Nanobody designs against Shufflon protein B

The target is Shufflon protein B, from Enterobacteriaceae: MSLFEMVAGNDACGKYIYSKAYCPTGKLLVSGGYILSKWTGGSGWNSPDLSMPSASENAWQIYTGGGVTGGTCMRSIAWCAKN

The starting binder is a nanobody, numbered sequentially along its chain: EVQLQASGGGLVQAGGSLRLSCAASGRISDDYVMAWFRQAPGKEREFVTAIPIFFGTTSYTDSVKGRFTISRDNAKNTVYLEMNSLKPEDTAVYYCATFKPKNGSWITDESDYDYWGQGTQVTVSS

Co-folded model of the target and the binder:
Amino acid sequence: MSLFEMVAGNDACGKYIYSKAYCPTGKLLVSGGYILSKWTGGSGWNSPDLSMPSASENAWQIYTGGGVTGGTCMRSIAWCAKN
Amino acid sequence: EVQLQASGGGLVQAGGSLRLSCAASGRISDDYVMAWFRQAPGKEREFVTAIPIFFGTTSYTDSVKGRFTISRDNAKNTVYLEMNSLKPEDTAVYYCATFKPKNGSWITDESDYDYWGQGTQVTVSS
Repeated sequence: MSLFEMVAGNDACGKYIYSKAYCPTGKLLVSGGYILSKWTGGSGWNSPDLSMPSASENAWQIYTGGGVTGGTCMRSIAWCAKN
Repeated sequence: EVQLQASGGGLVQAGGSLRLSCAASGRISDDYVMAWFRQAPGKEREFVTAIPIFFGTTSYTDSVKGRFTISRDNAKNTVYLEMNSLKPEDTAVYYCATFKPKNGSWITDESDYDYWGQGTQVTVSS
């Protein structure tokens, strides 16, 4: 049995969208981040405004904010450890 | 359970300013979003602005950018809307609302908001 599990949230494409990666029952969030699942070249941000834990949900969350262009998609990534 | 109380509305002349408050009672976690919507007579309720309670870029509908500012005081569980350079078309009942974002939530989407205040009337005379 793997001690760690990586969980991904939905794609957040464009501005003002959340992506959340929820750790499954029996595992606790230990770390997180985001990945760029899609982007097209040009101006705009390739990073979320917010990438941080949501402790009450045992999840990693990201929020794209106002700087992300419509051609960019991101998704939250959580690393979850056996409790 | 979250209860919201909006206040600060009133009658103001065009070009004037108002500050609305939305006080939340109950527990709001660090990932709730607070927003203002408005409904003018005979129109559908529309998004005005939203602020993540903890971090993140605020969103404003185009017609209020540069005139309205949303802010928060997390110690008081209160969100403010400073409205400047008010126009008659800003006349509406202003509602504050909040929700805990889910995977895929958009902060401008009215259907994602779970808790709503009663609203406060803003009337801008010409």

All structures and outcomes here are computed predictions, untested by experiment.

1. Would S59G/G104R/I107V outcompete the starting binder, our first reference? No, it is predicted to lose badly, with no reliable bound pose. In the reference, Ser59 in CDR2 rests against target Tyr16. In CDR3, Gly104 pairs its backbone with target Tyr18, while Ile107 pairs with target Tyr16 and packs against the target's Tyr16, Tyr18 and Tyr63. Arginine may crowd this close backbone approach, though the other swaps also trim side chains that make contact.

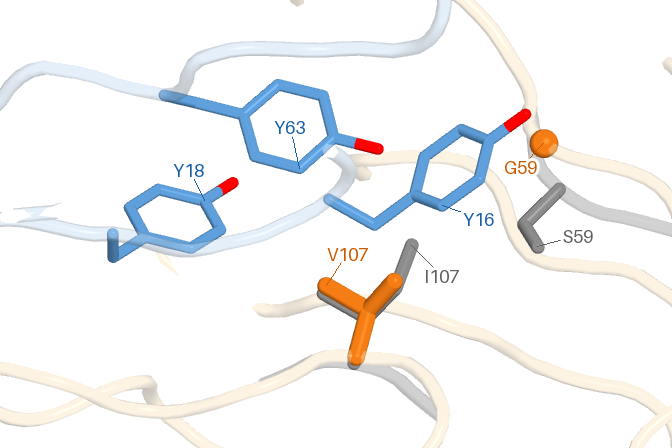
I107V and S59G beside target Tyr16, Tyr18 and Tyr63, with old side chains gray, new ones orange and target residues blue. These views use one predicted model apiece and draw its polar contacts as dashes; a bond that most other predictions lack is treated as absent in the text.

2. Does V33I/F55V/S105A make the binder bind better? No, predicted binding stays about the same, and the reference stands. In CDR1, Ile33 only grazes target Tyr18, which Val33 packs against, while in CDR2, Val55 sits closer against target Leu50 than Phe55 does. Ala105 keeps the backbone hydrogen bond to target Tyr18, suggesting that the serine hydroxyl is dispensable.

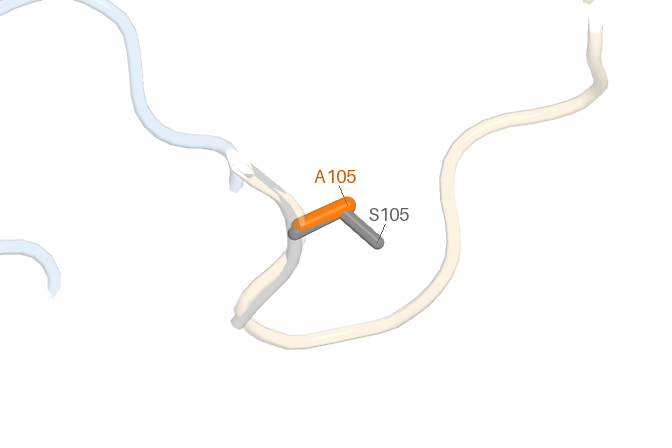
The S105A swap, with no target residue near enough to be drawn.

3. Consider N103D/W106R, both in CDR3. Does it raise, lower or preserve binding? It raises predicted binding, and this design becomes the reference. Asp103 keeps asparagine's place against the target's Gly9, Asn10 and Lys20, hydrogen bonding to the latter two, and its negative charge may suit the lysine. Where Trp106 lies against target Ile17, Arg106 also reaches target Tyr16 and hydrogen bonds to the backbone of target Lys15. Either swap could supply the gain.

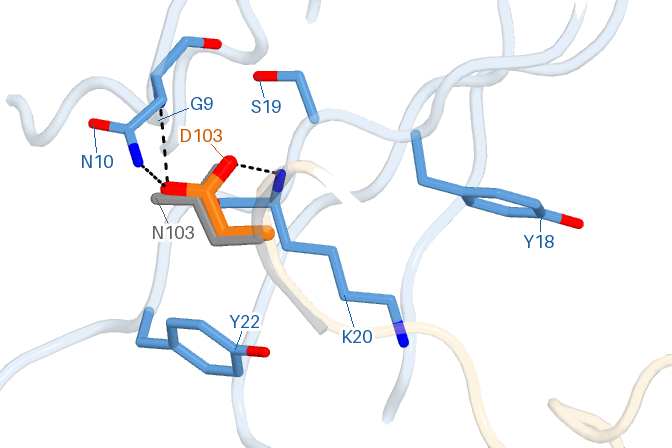
N103D among target Gly9, Asn10, Lys20 and Tyr22.

4. Suppose D31F/D103K/R106F were present. Would the binder be poorer? Yes, far poorer in the prediction, which finds no dependable pose. Phenylalanine cannot make the side-chain hydrogen bonds that Asp31 in CDR1 forms with the target's Ser54, Ser56 and Gln61, or that Arg106 forms with target Lys15. Lys103 would also bring a long, positive side chain next to target Lys20. Any of these could contribute.

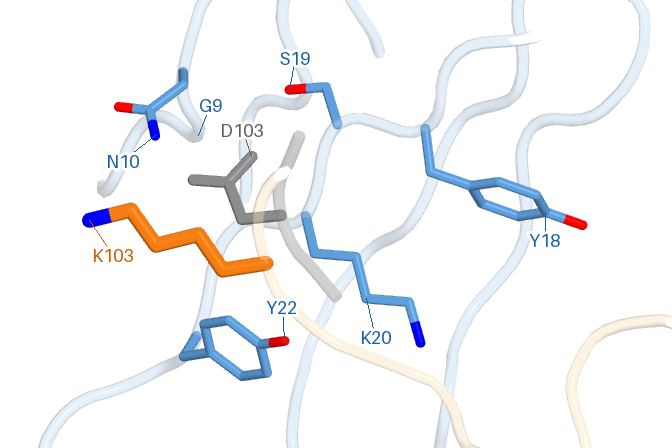
D103K laid onto the earlier design's pose, near target Gly9, Asn10, Lys20 and Tyr22.

5. Would Y32R/F55P/T108V outcompete the reference? Plausibly not; they are predicted to be evenly matched, so the reference stays. Position 32 in CDR1 has no lasting target contact with either residue. Pro55 takes over phenylalanine's packing on target Met52, and Val108 in CDR3 takes over threonine's on target Tyr16. Elsewhere, the binder's Asp31, Lys100 and Arg106 lose their links to target Ser54, Glu57 and Lys15, respectively, at no evident net cost.

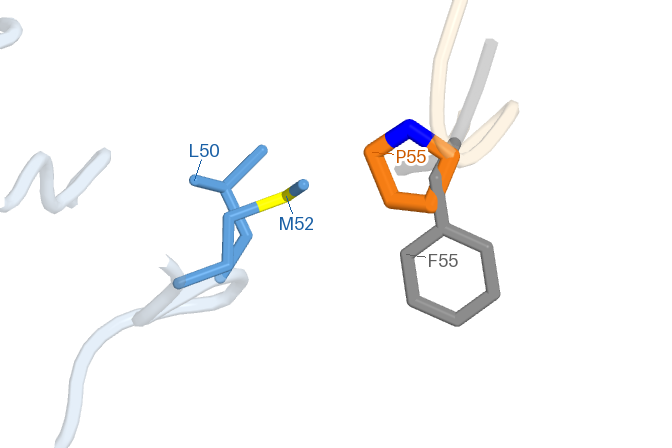
F55P beside target Leu50 and Met52.

6. Does D31T/R106I/I107V improve binding? No, the design is predicted to bind worse and is set aside. Thr31 loses aspartate's hydrogen bonds and merely brushes the target. Ile106 gives up the bond to target Lys15 and hardly reaches target Tyr16 and Ile17. Val107 keeps its backbone pairing but no longer packs against target Tyr16. Shorter side chains seem to thin the interface in several places at once.

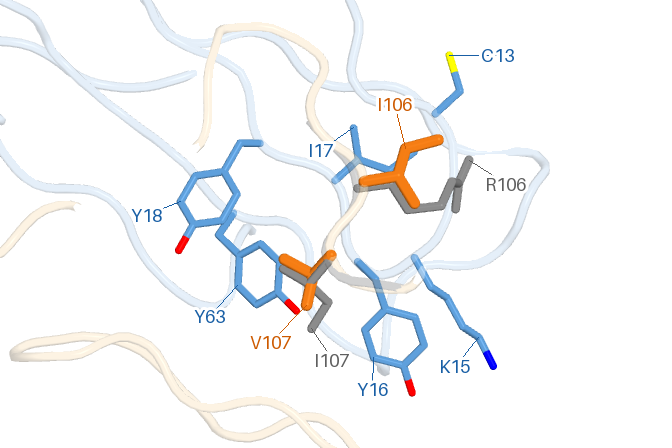
I107V and R106I beside target Lys15, Tyr16, Ile17, Tyr18 and Tyr63.

7. Does P52Q/D112E raise, lower or preserve binding? It preserves predicted binding, leaving the reference unchanged. Pro52 in CDR2 only skims target Tyr18, whereas the longer Gln52 rests against target Leu50, without a hydrogen bond to the target for its amide. Position 112 in CDR3 stays acidic and makes no consistent contact before or after.

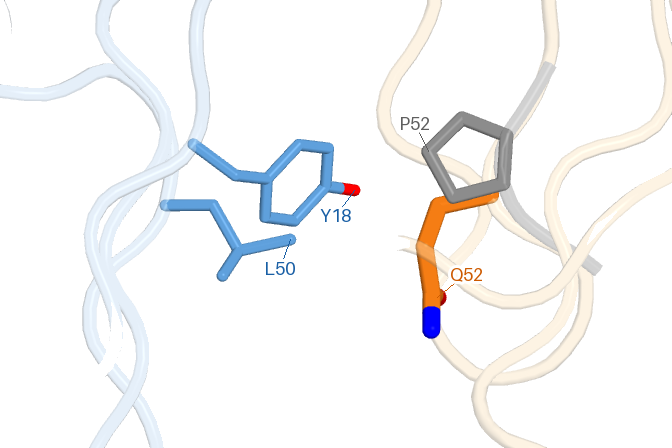
P52Q beside target Tyr18 and Leu50.

8. With Y32R/I53W/T108V present, would the binder be poorer? No, it is predicted to be better, and all three swaps enter the reference. Val108 packs on target Tyr16 as threonine does, while position 32 and position 53 in CDR2 make no sustained contact before or after. The same links disappear as in design 5, so the contacts do not explain the gain. That design has F55P in place of I53W, which suggests that Trp53 helps indirectly or that Pro55 masks a benefit there.

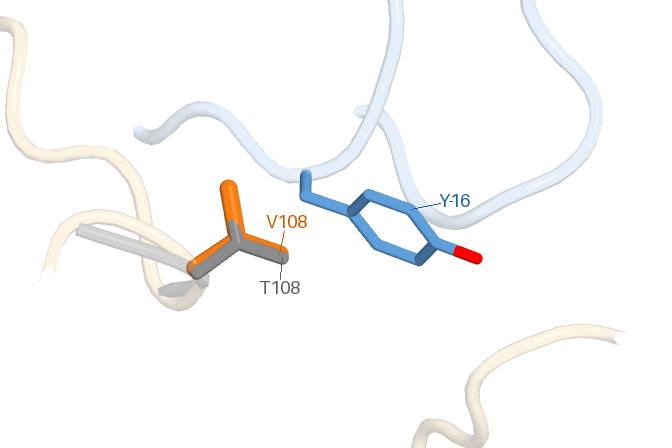
T108V beside target Tyr16.

9. Would G104I/S105I/R106F beat the new reference? No, it is expected to lose by a wide margin, and the model cannot place it reliably. Gly104 and Ser105 both pair their backbones with target Tyr18, and Arg106 now packs on target Ile17. Branched isoleucines may be too bulky for a stretch that runs so close to the target strand, although the phenylalanine could share the blame.

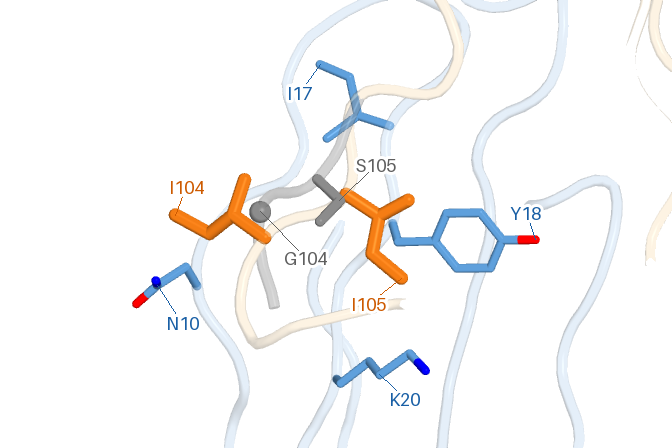
G104I and S105I laid onto the earlier design's pose, near target Asn10, Ile17, Tyr18 and Lys20.

10. Does F55W/S59P/I107V make the binder bind better? No, computed binding is about level, and the reference stays. Trp55 leaves target Met52 and only grazes target Leu50 and Tyr63. Pro59 still lies against target Tyr16 but lacks serine's hydrogen bond to target Tyr63, and Val107 keeps isoleucine's contacts. The binder's Tyr60 and Val108 let go of target Tyr16, perhaps offset as its Pro52 meets target Tyr63 and its Thr57 bonds to target Asp49. Valine at 107 can therefore be tolerated.

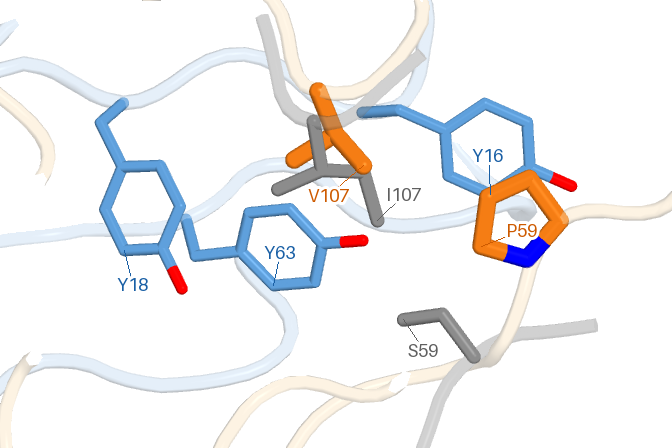
I107V and S59P beside target Tyr16, Tyr18 and Tyr63.

11. Consider P101Y/G104Y/I107V. Is binding raised, lowered or preserved? Predicted binding is sharply lowered, with no trustworthy pose. Pro101 in CDR3 packs on target Tyr18 and makes a backbone hydrogen bond to target Lys20, close to where Gly104 pairs with the target. Since design 10 tolerates Val107, the tyrosines are the likelier cause, either by crowding the target or by reshaping the loop.

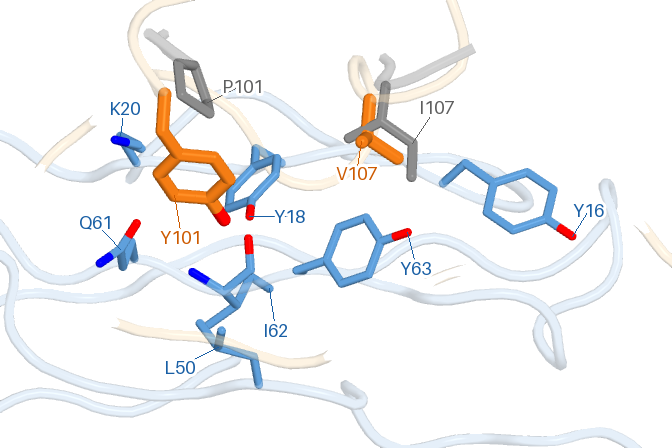
P101Y and I107V laid onto the earlier design's pose, near target Tyr16, Tyr18, Lys20 and Tyr63.

12. Suppose the binder carried D103S/G104A/I107V. Would it be poorer? Yes, it is predicted to be poorer, though it still docks. Ser103 retains hydrogen bonds to the target's Asn10, Lys20 and Tyr22 but loses aspartate's packing on target Gly9 and Asn10. Ala104 keeps the pairing with target Tyr18 and adds a backbone bond to target Asn10, while Val107 stops packing on target Tyr16. A new salt bridge from binder Asp62 to target Lys15 apparently cannot make up for the looser fit.

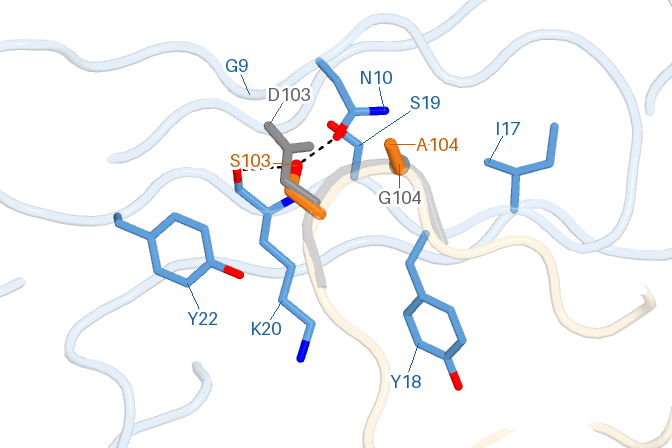
D103S and G104A among target Gly9, Asn10, Tyr18, Lys20 and Tyr22.

13. Would S29P/P52Q outcompete the reference? No, it is predicted to fall far behind. Position 29 in CDR1 makes no regular target contact with either residue. Gln52, like proline, only brushes target Tyr18, and it also grazes target Leu50, while binder Lys100 regains contact with target Glu57. These small shifts do not account for the drop. Because design 7 tolerates Gln52, albeit on an earlier reference, Pro29 distorting CDR1 is a reasonable guess.

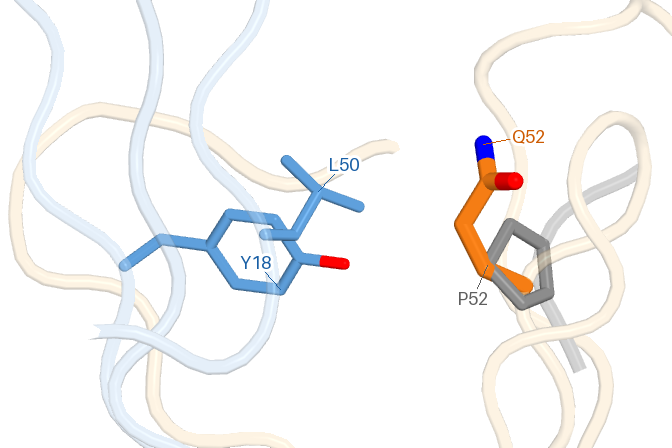
P52Q near target Tyr18 and Leu50.

14. Does P52A/D103E/S105W improve binding? No, predicted binding is much worse, and no convincing pose emerges. Ala52 removes only a faint contact with target Tyr18. Glu103 keeps the charge but adds length where aspartate fits among the target's Gly9, Asn10, Lys20 and Tyr22, and Trp105 puts a large ring on the stretch paired with target Tyr18. Crowding in CDR3 seems likely, but the swaps cannot be separated.

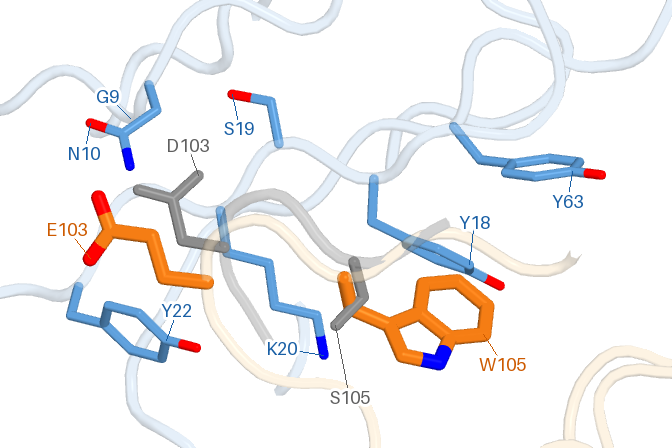
D103E and S105W laid onto the earlier design's pose, near target Asn10, Tyr18, Lys20 and Tyr22.

15. Does P101M/K102R/G104N raise, lower or preserve binding? It lowers predicted binding greatly, leaving the pose uncertain. K102R is a conservative swap at a CDR3 position that only skims the target's Tyr18, Lys20 and Tyr22. Met101, however, removes the rigid ring lying on target Tyr18, and Asn104 adds a side chain where glycine pairs with that residue. The loop may need both its stiffness at 101 and its small size at 104.

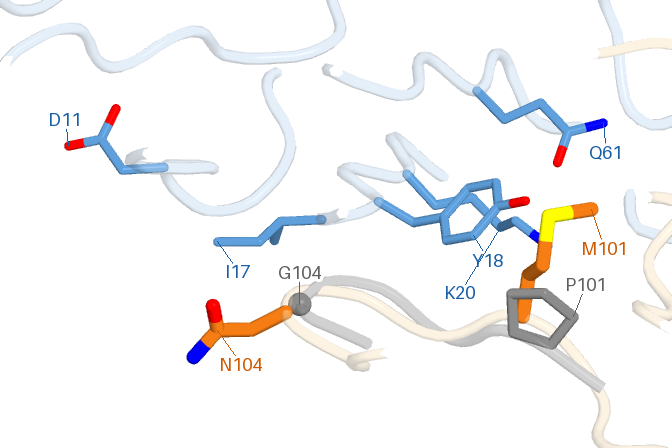
P101M and G104N near target Ile17, Tyr18 and Lys20.

16. Suppose P52Q/F55P/D112E were present. Would the binder be poorer? No, it is predicted to be better, and it becomes the reference. Gln52 now packs against target Tyr18 and hydrogen bonds to it, where proline hardly reaches. Pro55 covers target Leu50 as well as the Met52 that phenylalanine meets, and position 112 still has no stable contact. Neither CDR2 swap yields a gain in designs 5, 7 or 13, so they may work together or depend on the surrounding sequence.

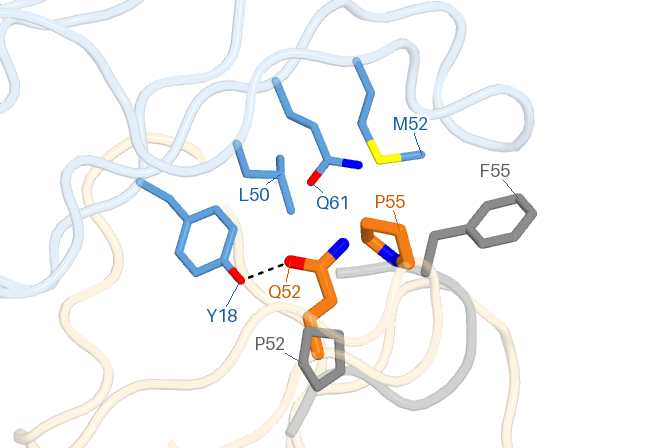
F55P and P52Q beside target Tyr18, Leu50, Met52 and Gln61.

17. Would G104W/S105I/V108Y outcompete the reference? No, it is expected to lose heavily, with no credible pose. Gly104 and Ser105 hold the backbone against target Tyr18, and Val108 rests on target Tyr16. Every swap here adds bulk. Each design with something larger than alanine at 104 has lost its pose, which casts suspicion on the tryptophan without clearing the others.

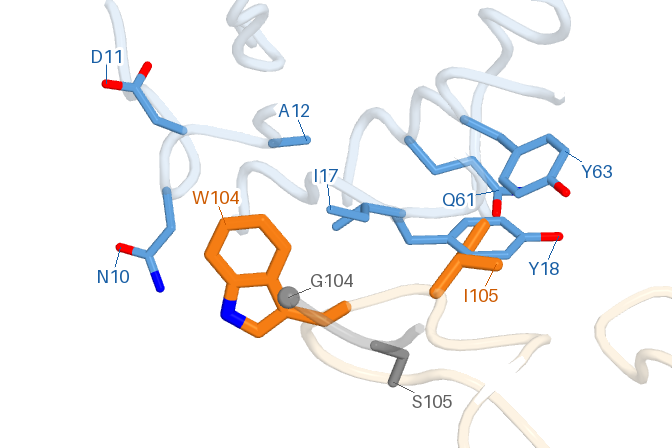
G104W and S105I laid onto the earlier design's pose, near target Asn10, Ile17 and Tyr18.

18. Does T57N/S59I, in CDR2, make the binder bind better? No, it is predicted to bind far worse and cannot be positioned with confidence. Thr57 packs on target Tyr63, while Ser59 hydrogen bonds to that tyrosine and lies against target Tyr16. Design 10 gives up that bond without net harm, so its loss alone is an unlikely explanation. Isoleucine's bulk, or the loss of threonine's branched shape, may matter more.

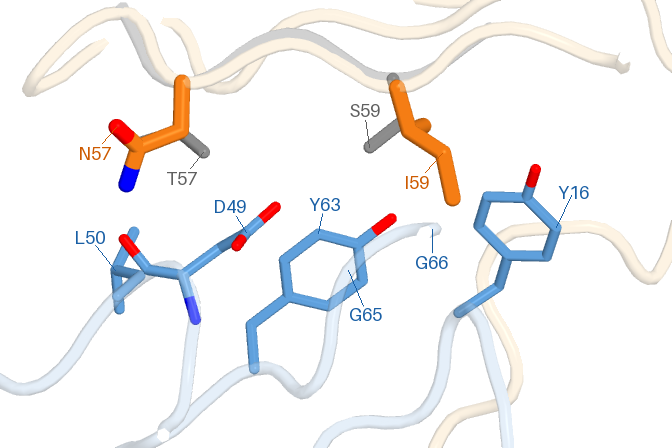
S59I and T57N laid onto the earlier design's pose, near target Tyr16, Asp49 and Tyr63.

19. Consider F54Y/S105G/V108L. Does it raise, lower or preserve binding? It lowers predicted binding steeply, and no pose is dependable. Tyr54 adds a hydroxyl to the CDR2 ring that packs on target Met52, and Leu108 enlarges the side chain against target Tyr16. Gly105 could still pair with target Tyr18 in principle, but may make the loop too flexible. Which of these modest changes matters is unresolved.

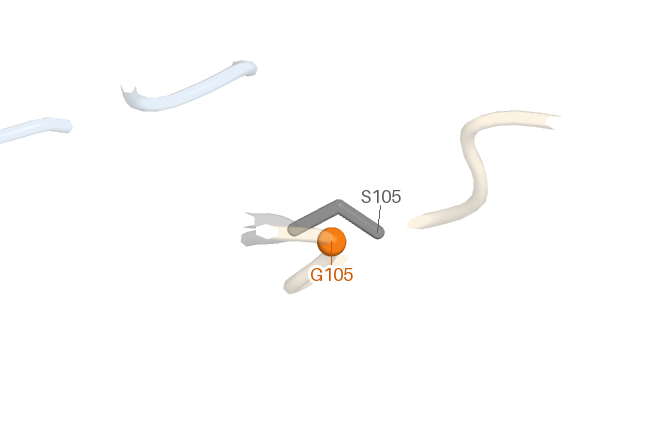
S105G laid onto the earlier design's pose, with no target residue near enough to be drawn.

The best overall is design 16, which is predicted to bind far better than the start and has a confidently modelled interface. It carries Y32R/P52Q/I53W/F55P/N103D/W106R/T108V/D112E.

Its sequence is: EVQLQASGGGLVQAGGSLRLSCAASGRISDDRVMAWFRQAPGKEREFVTAIQWFPGTTSYTDSVKGRFTISRDNAKNTVYLEMNSLKPEDTAVYYCATFKPKDGSRIVDESEYDYWGQGTQVTVSS

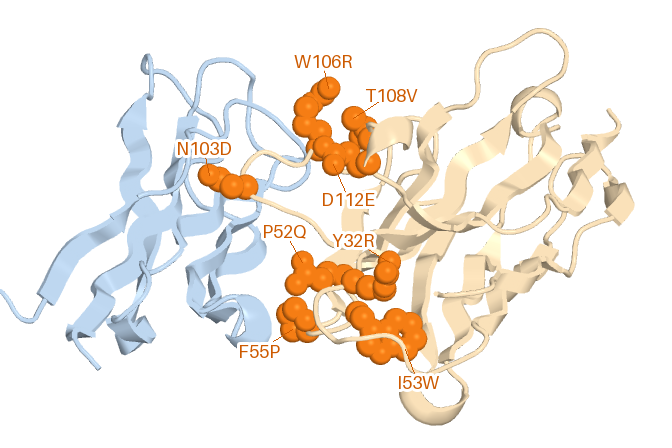
The whole final complex, with the target pale blue, the binder pale orange and side chains that differ from the start as orange spheres.

For this target, the predictions favor a CDR3 that pairs its backbone with target Tyr16 and Tyr18 through binder positions 104, 105 and 107. They prefer glycine at 104 and serine or alanine at 105, with Pro101 against target Tyr18 and Asp103 among target Gly9, Asn10, Lys20 and Tyr22. The best design has arginine at 106 against target Ile17, isoleucine at 107 against the target's tyrosines, and a small branched side chain at 108 on target Tyr16. Valine at 107 is sometimes tolerated but is never part of a gain.

In CDR2, the predictions favor Gln52 bonding to target Tyr18, combined with nonpolar Phe54 and Pro55 over the patch formed by target Leu50 and Met52. Compact Thr57 and Ser59 suit target Tyr63, and Trp53 may help indirectly.

The predictions argue most consistently against bulk at binder positions 104 and 105. Replacing Pro101, lengthening Asp103, putting phenylalanine or isoleucine at 106, and placing proline at 29 also accompany losses. Because these swaps all come in combinations, the case against any single one remains an inference.